# Substitutions in a minibinder against a WD40 domain protein

The target is an anaphase-promoting complex subunit 4-like WD40 domain-containing protein from asterids.

Target sequence: MARQKLKSLITCFTPDGDYFAVLSPSGIVKIWNTKSGSLVAEWKQTDAPSEASISCMACSFIGKKRRKEHGTCLLAVGSNAGEVFAVDVFTGEEKWKSPGCHADGIVGLSFTNRGRILHTVGNDGIASEMNSESGEVVRTFKVSKTHISSSASCDEQLLAIASGKIRIFRWESGKELLKFSADGAS

Starting binder sequence: SEDYEDSLLFIDKKTGEYVKYFKKDNQLVAEYEDEEYVINLSQILQMPPEYQRRLLRILRRRR

This is the structural model for those sequences.
Amino acid sequence: MARQKLKSLITCFTPDGDYFAVLSPSGIVKIWNTKSGSLVAEWKQTDAPSEASISCMACSFIGKKRRKEHGTCLLAVGSNAGEVFAVDVFTGEEKWKSPGCHADGIVGLSFTNRGRILHTVGNDGIASEMNSESGEVVRTFKVSKTHISSSASCDEQLLAIASGKIRIFRWESGKELLKFSADGAS
Amino acid sequence: SEDYEDSLLFIDKKTGEYVKYFKKDNQLVAEYEDEEYVINLSQILQMPPEYQRRLLRILRRRR
């Protein structure tokens, strides 16, 4: 069978697993309480810095033990144009923008260091480390010479990317630790 | 746990709105707003561990 062209659903969980954010293609963001199943917030993302489609999201609480303080949860959003910005997850209120973060689309966002750091990965094979509160890029490093289709941060120390194979990097050094084949890789 | 074993479902009982994860054609997909979506690696790895394990169990089933 030829590979199907299906779009990915853009979602993320809060770190405690209590809330689940889903973005529709129309730009509506809905927030679910995972324990009750109830929708607890709904808003439309209308303040994107460009007309590029949003490609990924990640959530984190800013500051320690803030899940009970409504409005302290940050939603980071990455676009197909390489832009990253952050909003309040429950209201959609913009906190900051970082419009030149990558030269190509964002394929991965992850908060680490208790939400203080936001890691980004672009189709361009570049990974970055950003200050979560300001959106300032602290450093960048190259993780691939070829196009990256997806990525994820694991265990706050590791980056996994998919570019034909599964490759594992350490965020601190940017060094590749492991590489292995993924079954049914495209 | 019966039908639940074949999918992961988040549903608002008041509105009937839902997100459903299930296996189709040997891959994980999500259904949301009457559309189907492919689940990528980053989405799985960002989930709480209990949901990751649940989805992997669903993927490993024969049907």
């Amino acid at each position: 069978m030829a590979r199907q062209k299906l779009k990915s659903l853009i979602t993320c969980f809060t770190p405690d697993g209590d809330y689940f954010a889903v973005l529709s293609p129309s730009g509506i963001v809905k927030i679910w309480n995972t324990k009750s199943g109830s929708l607890v917030a709904e808003w439309k993302q209308t303040d994107a810095p460009s007309e590029a489609s949003i490609s990924c999201m990640a959530c984190s609480f800013i500051g320690k033990k803030r899940r009970k303080e409504h409005g302290t949860c940050l939603l980071a959003v990455g676009s197909n144009a390489g832009e990253v910005f952050a909003v309040d997850v429950f209201t959609g209120e913009e906190k900051w923008k970082s419009p030149g973060c990558h030269a190509d689309g964002i394929v991965g966002l992850s908060f680490t260091n208790r939400g203080r750091i936001l890691h980004t990965v672009g189709n361009d094979g570049i990974a970055s480390e950003m200050n979560s509160e300001s959106g300032e890029v602290v450093r960048t490093f190259k993780v691939s010479k070829t196009h990256i289709s997806s990525s994820a941060s694991c265990d706050e120390q590791l980056l996994a990317i998919a570019s034909g194979k599964i490759r594992i990097f350490r965020w601190e050094s940017g060094k590749e630790l492991l590489k292995f084949s993924a079954d049914g890789a495209s | 746990s019966e039908d639940y074993e074949d999918s992961l479902l988040f549903i608002d009982k008041k509105t009937g709105e839902y997100v459903k994860y299930f296996k189709k054609d040997n891959q994980l997909v999500a259904e949301y707003e009457d559309e189907e979506y492919v689940i990528n690696l980053s989405q799985i790895l960002q989930m709480p561990p209990e949901y990751q394990r649940r989805l992997l169990r669903i993927l490993r089933r024969r049907r």

All structures and outcomes here are computed rather than measured, with each effect judged by comparing predicted interfaces.

## Trial 1

Changing binder asparagine 40 to proline improves predicted binding, and the substitution is kept. Asn40, in a loop, only grazes target Ser8, and proline makes no lasting contact. Nearby, binder Gln43 gains a hydrogen bond to target Thr11, although binder Val38 and Gln46 lose hydrogen bonds to the target backbone. Proline may help by stiffening the loop before the first helix.

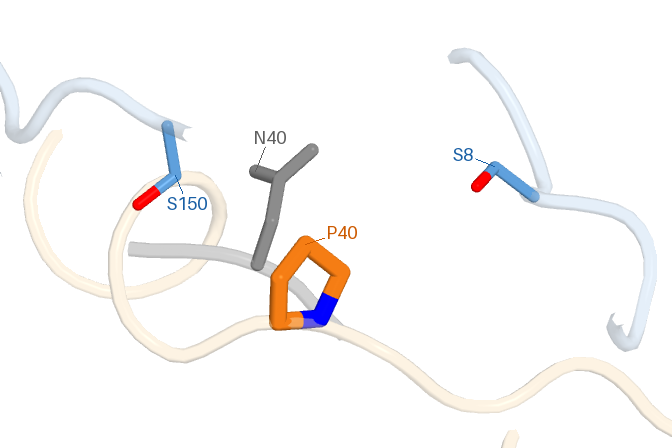
Asparagine 40 (gray) to proline (orange), with target Ser8 and Ser150 in blue. Each close-up shows one of several predicted models, with close polar atoms joined by dashes; a bond that most other predictions lack is treated as absent in the text.

## Trial 2

Alanine 30 to leucine leaves predicted binding about the same. On the binder's third strand, leucine rests against target Leu9, which alanine hardly reaches, while binder Tyr32 loses its packing with target Ser24. The added hydrophobic contact brings no clear net gain, so Ala30 stays.

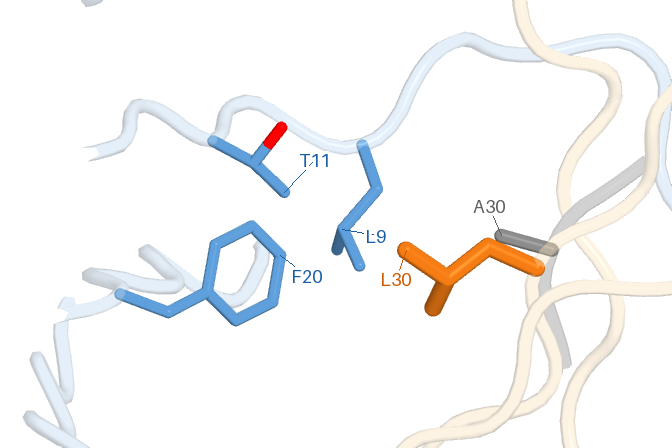
Alanine 30 to leucine, with target Leu9, Thr11 and Phe20.

## Trial 3

Aspartate 12 to asparagine, tyrosine 32 to arginine and glutamate 33 to aspartate are together computed to be strongly unfavorable. In the best design so far, Asp12 lies against target Ser38 and Leu39, Tyr32 covers target Leu9, Val22 and Ser24, and Glu33 forms a salt bridge with target Lys30. The variant cannot be placed reliably on the target. Arginine may suit the largely nonpolar patch poorly, but any of these substitutions could be responsible.

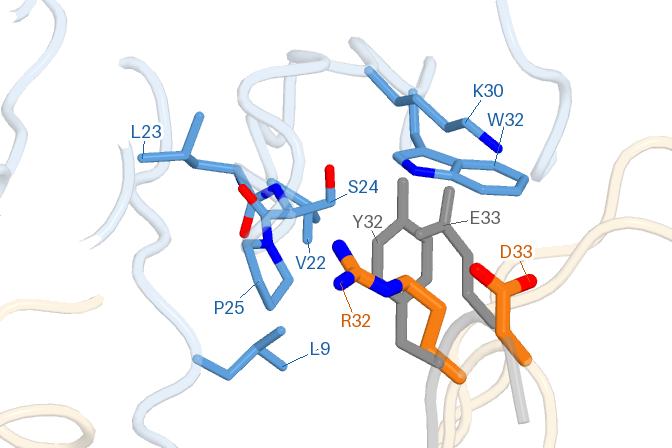
Tyrosine 32 to arginine and glutamate 33 to aspartate, with target Leu9, Val22, Ser24 and Lys30.

## Trial 4

With tyrosine 37 to glutamate and glutamine 46 to tyrosine, the binder comes out far behind in the prediction. Tyr37, on its fourth strand, lies across target Lys7, Ser8, Leu9 and Pro25, whereas Gln46, on its first helix, only brushes target Ala152 and Ser153. Losing the broad ring contact is a plausible cause, though there is no dependable model of the new complex.

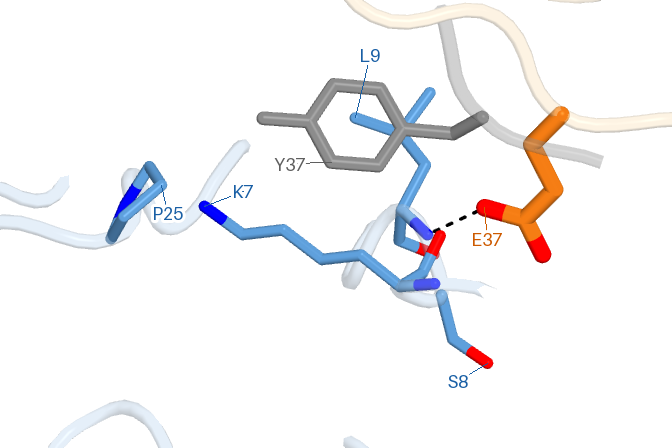
Tyrosine 37 to glutamate, with target Lys7, Ser8, Leu9 and Pro25.

## Trial 5

Isoleucine 39 to tryptophan, paired with glutamine 46 to serine, is expected to reduce affinity sharply. Both original binder residues touch the target only lightly, Ile39 from a loop beside target Leu9. Their contacts do not explain the loss, and the variant's placement is uncertain. Tryptophan may be too bulky here.

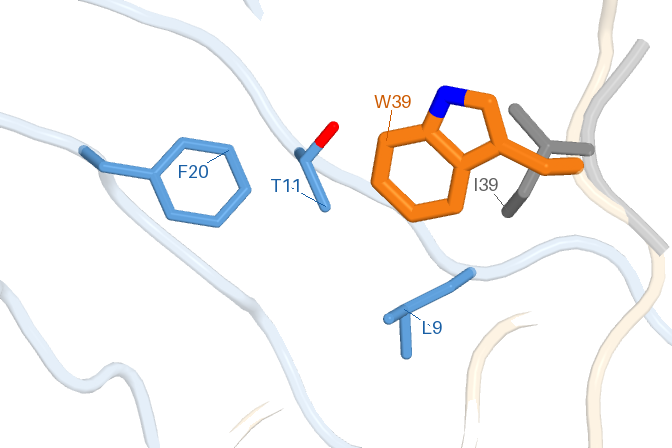
Isoleucine 39 to tryptophan, with target Leu9, Thr11 and Phe20.

## Trial 6

Glutamate 33 to glutamine and proline 48 to phenylalanine, both in binder loops, leave predicted binding essentially unchanged. Neutral glutamine gives up the salt bridge to target Lys30. Phenylalanine keeps proline's contact with target Phe13 and extends to Pro15, Asp16 and Gly17. A loss and a gain may be cancelling, and neither substitution is kept.

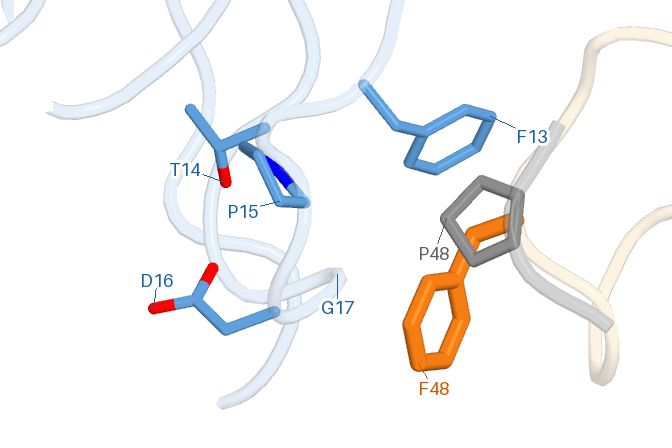
Proline 48 to phenylalanine, with target Phe13, Pro15, Asp16 and Gly17.

## Trial 7

Isoleucine 11 to glutamate with tyrosine 21 to phenylalanine comes out ahead in the prediction, giving a new best design so far. Position 11, on the binder's first strand, skims target Trp32 and Gly37 with either side chain. On the second strand, Phe21 meets target Phe20 as tyrosine does.

Elsewhere, binder Gln46 gains packing with target Ala152 and a hydrogen bond to the Ser153 backbone, and binder Tyr51 reaches target Gly17. Removing a hydroxyl beside a nonpolar ring may help, but the two substitutions cannot be separated here.

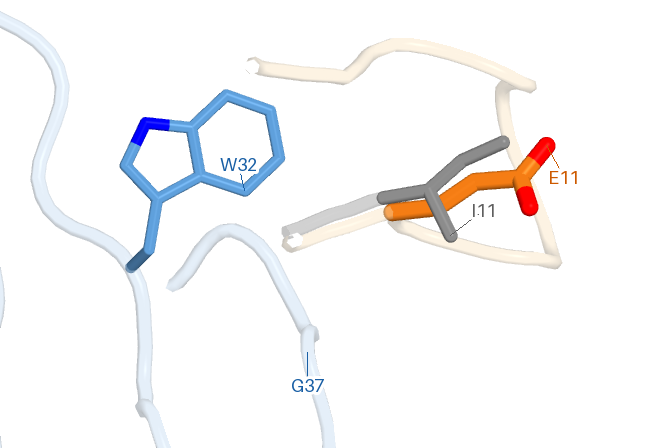
Isoleucine 11 to glutamate, with target Trp32 and Gly37.

## Trial 8

Combining valine 19 to phenylalanine, tyrosine 37 to arginine and tyrosine 51 to histidine greatly reduces predicted binding. Beforehand, binder Val19 fits against target Phe20 and Trp32, and binder Tyr37 covers target Lys7 to Leu9. Tyr51, on the binder's second helix, contacts target Phe13 and Gly17 and hydrogen bonds to Thr34. Crowding or lost aromatic packing could be at fault, but no trustworthy arrangement emerges to show which.

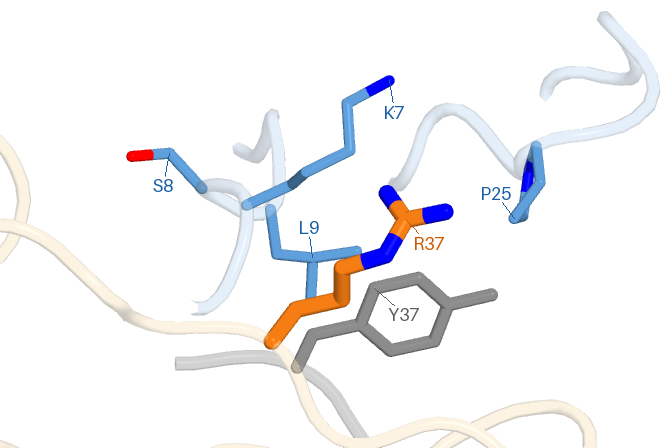
Tyrosine 37 to arginine, with target Lys7, Ser8, Leu9 and Pro25.

## Trial 9

Tyrosine 37 to phenylalanine is computed to be roughly neutral and is not adopted. The new ring covers the same target residues, Lys7, Ser8, Leu9 and Pro25. Because only the hydroxyl is removed, the comparison suggests that this group contributes little.

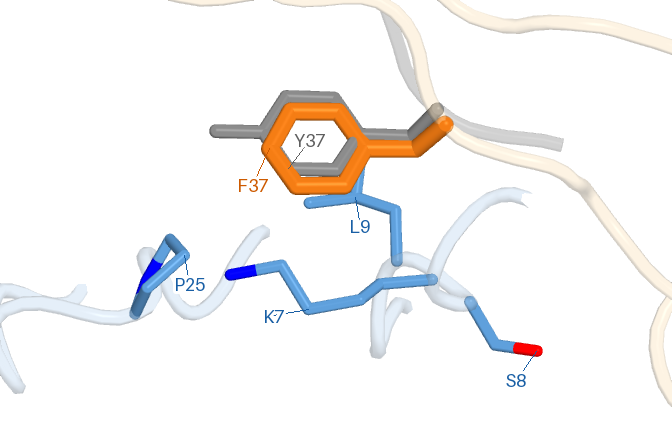
Tyrosine 37 to phenylalanine, with target Lys7, Ser8, Leu9 and Pro25.

## Trial 10

After glutamate 11 to glutamine, threonine 15 to serine and tyrosine 51 to phenylalanine, predicted binding is much the same. Binder Gln11 gains a backbone hydrogen bond with target Gly37, while binder loop position 15 has no steady contact either way. Binder Phe51 still touches target Phe13, Gly17 and Thr34 but loses the hydrogen bond to Thr34. The changes may offset one another, and none is carried forward.

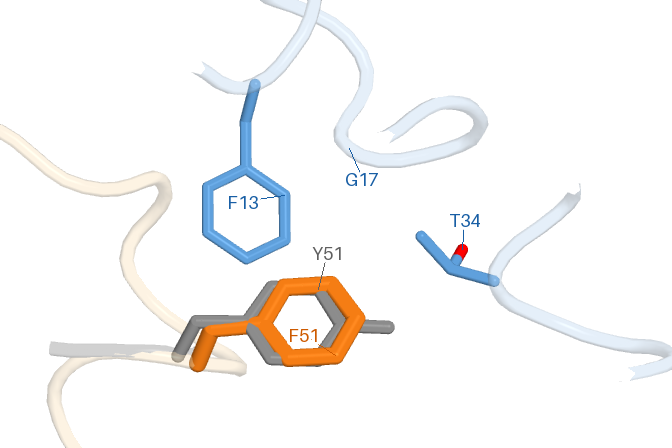
Tyrosine 51 to phenylalanine, with target Phe13, Gly17 and Thr34.

## Trial 11

Aspartate 12 to leucine, tyrosine 18 to tryptophan and glutamine 43 to glycine are together expected to reduce affinity severely. Binder Asp12 hydrogen bonds to the target backbone at Gly37 and Leu39, binder Gln43 bonds to target Thr11, and binder Tyr18 scarcely meets target Trp32. Leucine and glycine cannot supply side-chain hydrogen bonds, and glycine can loosen a helix. These remain possible causes, since the variant has no reliable bound structure.

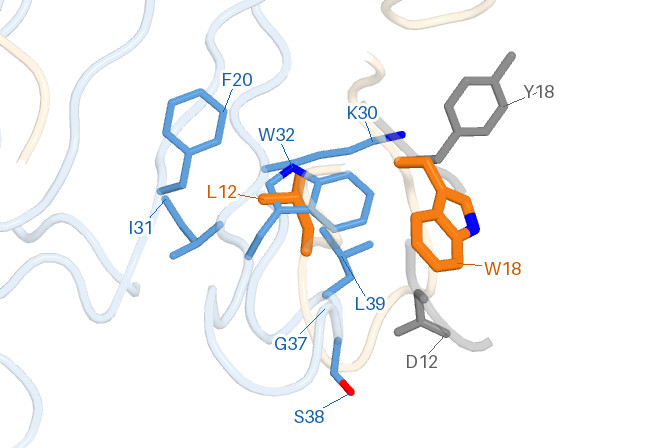
Aspartate 12 to leucine and tyrosine 18 to tryptophan, overlaid on the earlier design's pose, with target Trp32, Gly37, Ser38 and Leu39.

## Trial 12

Glutamate 35 to aspartate, tyrosine 37 to leucine and leucine 45 to valine put the binder far behind in the prediction. Its shorter Asp35 loses a salt bridge to target Lys7, and its Leu37 retains target Lys7 and Leu9 but misses Ser8 and Pro25. Binder Val45 adds only faint contact around target Ala152. The losses along the fourth strand seem the likelier cause.

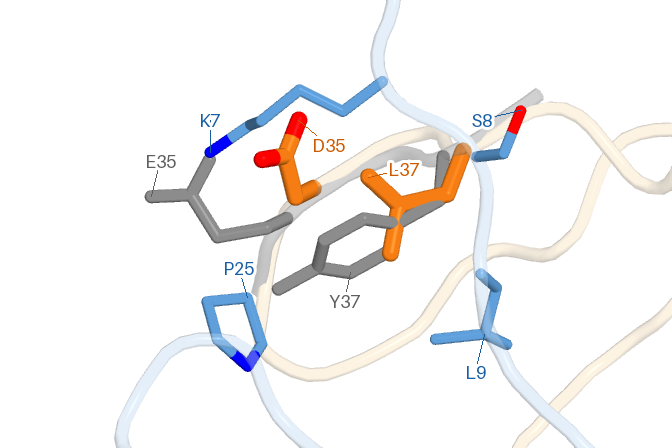
Tyrosine 37 to leucine and glutamate 35 to aspartate, with target Lys7, Ser8, Leu9 and Pro25.

## Trial 13

On its own, glutamate 33 to glutamine is computed to be unfavorable. The salt bridge to target Lys30 fades to a glancing contact, and binder Val38 loses its packing with target Leu6. The negative charge appears useful, so Glu33 stays. Binder Phe48 may mask this cost in trial 6, although the surrounding sequence also differs.

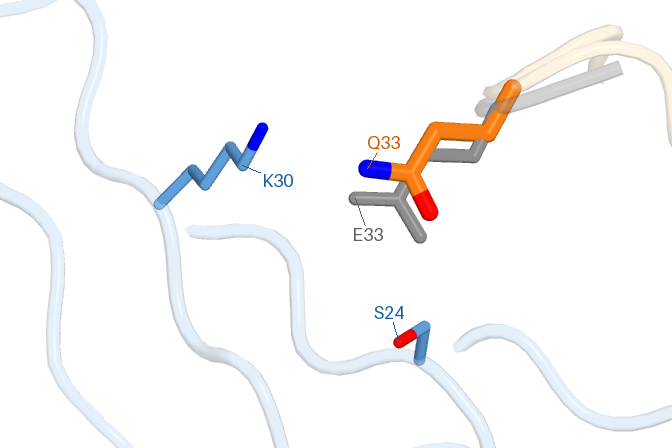
Glutamate 33 to glutamine, with target Ser24 and Lys30.

## Trial 14

Asparagine 26 to glycine, tyrosine 37 to phenylalanine and valine 38 to leucine are expected to enhance affinity, and all enter the best design so far. Binder Phe37 preserves the ring contacts. Where binder Val38 leans on target Leu6, Leu38 forms backbone hydrogen bonds with target Lys7 and Leu9. Binder Val29 now meets target Leu6, and binder Ile39 settles against target Leu9.

Better backbone pairing may explain the gain, since Phe37 alone is neutral in trial 9. Binder loop position 26 has no stable target contact, but glycine could help indirectly.

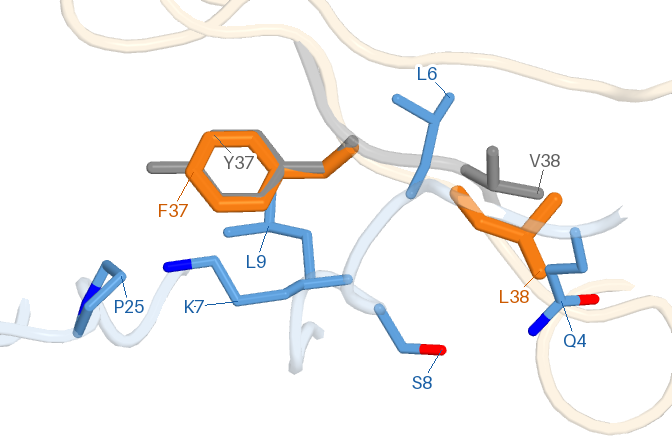
Tyrosine 37 to phenylalanine and valine 38 to leucine, with target Leu6, Lys7, Ser8, Leu9 and Pro25.

## Trial 15

Phenylalanine 37 to leucine sharply reduces predicted binding. Leucine still reaches target Lys7, Leu9 and Pro25 but loses Ser8, and binder Val29 parts from target Leu6. Together with trial 9, this suggests that the site needs a broad, flat ring and that hydrophobicity alone is insufficient.

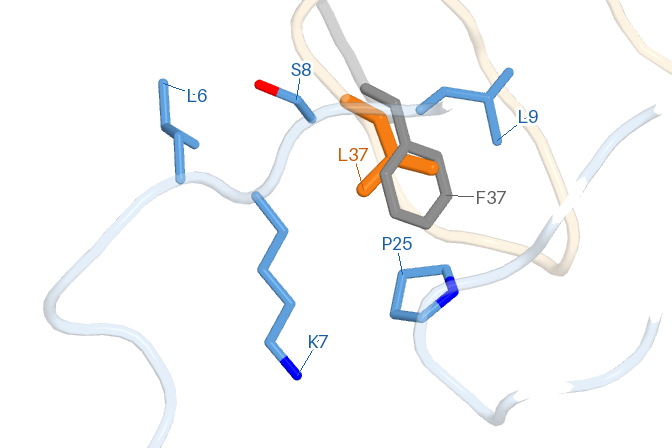
Phenylalanine 37 to leucine, with target Leu6, Lys7, Ser8, Leu9 and Pro25.

## Trial 16

Tyrosine 51 to phenylalanine, made alone, is computed to be highly unfavorable. The ring keeps target Phe13 but loses Gly17 and Thr34, including the hydrogen bond. Contacts also shift along the binder's first strand, where Phe10 leaves target Phe13. The hydroxyl may hold this region in place. Trial 10 tolerates the same substitution alongside others in an earlier design, so its cost appears to depend on context.

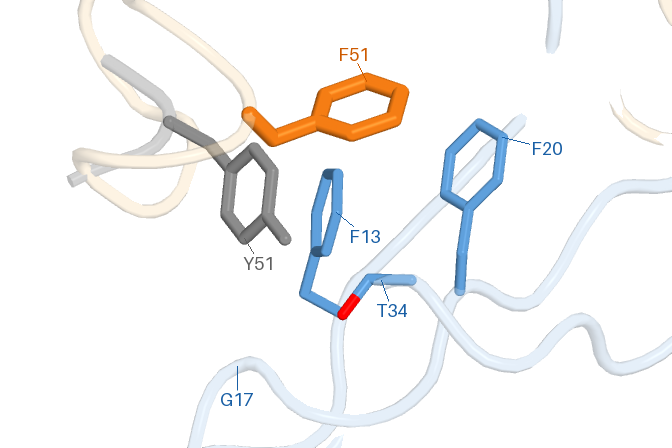
Tyrosine 51 to phenylalanine, with target Phe13, Gly17, Phe20 and Thr34.

## Trial 17

Glutamate 11 to alanine comes out about level in the prediction, so the binder retains Glu11. Both residues make only marginal contact with target Trp32, Ser36, Gly37 and Ser38. The charge seems dispensable, hinting that the gain in trial 7 comes from binder Phe21 or from removing isoleucine.

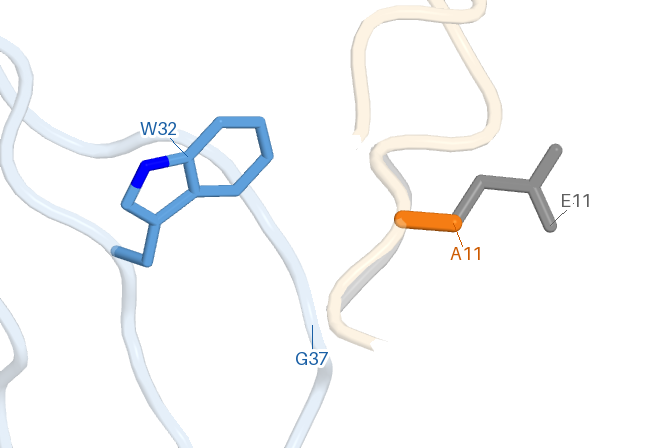
Glutamate 11 to alanine, with target Trp32 and Gly37.

## Trial 18

Glutamine 43 to methionine is expected to reduce affinity greatly. Binder Gln43 hydrogen bonds to target Thr11 and the Leu9 backbone. Methionine touches both, as well as target Phe13, but cannot replace those bonds. Binder Phe10, Phe21 and Tyr32 also lose packing with target Phe13, Phe20 and Leu9, respectively. The amide probably helps align the wider interface.

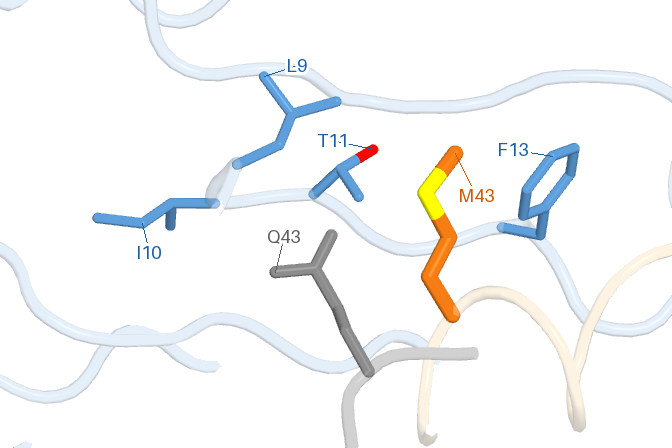
Glutamine 43 to methionine, with target Leu9, Ile10, Thr11 and Phe13.

## The resulting design

The best design overall comes from trial 14. It carries isoleucine 11 to glutamate, tyrosine 21 to phenylalanine, asparagine 26 to glycine, tyrosine 37 to phenylalanine, valine 38 to leucine and asparagine 40 to proline. Its predicted binding is greatly improved over the start, and its interface is modelled with confidence.

Final binder sequence: SEDYEDSLLFEDKKTGEYVKFFKKDGQLVAEYEDEEFLIPLSQILQMPPEYQRRLLRILRRRR

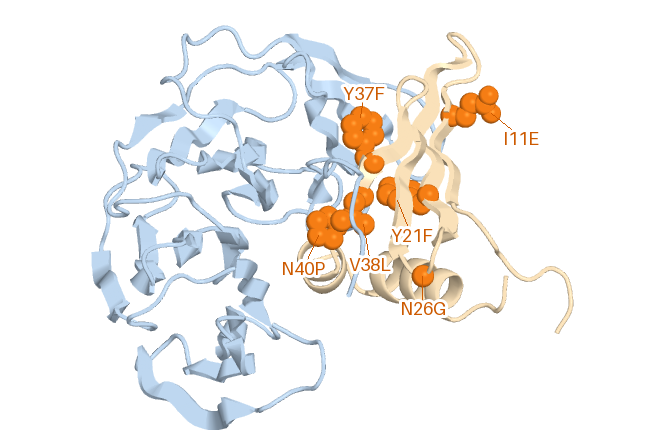
The final complex, with the target in pale blue, the binder in pale orange and side chains that differ from the start as orange spheres.

## What this target wants from a binder

The predictions favor an aromatic ring at binder position 37, lying across target Lys7 to Leu9 and Pro25, with the backbone of binder Leu38 paired alongside. They also favor specific polar partners: binder Gln43 for target Thr11 and the Leu9 backbone, binder Glu33 for target Lys30 and, in the final design, binder Tyr51 for target Thr34.

Around these, binder Phe10, Val19, Phe21 and Tyr32 cover the nonpolar surface formed by target Leu9, Phe13, Phe20, Val22 and Trp32, although none is tested alone. Proline is favored at binder position 40, perhaps for loop shape, while position 11 tolerates different side chains.

The predictions argue against an aliphatic replacement for the ring at position 37, neutralizing position 33, or trading the hydrogen bonds at positions 43 and 51 for purely nonpolar contact. Extra hydrophobic bulk, as at position 30, need not improve predicted binding.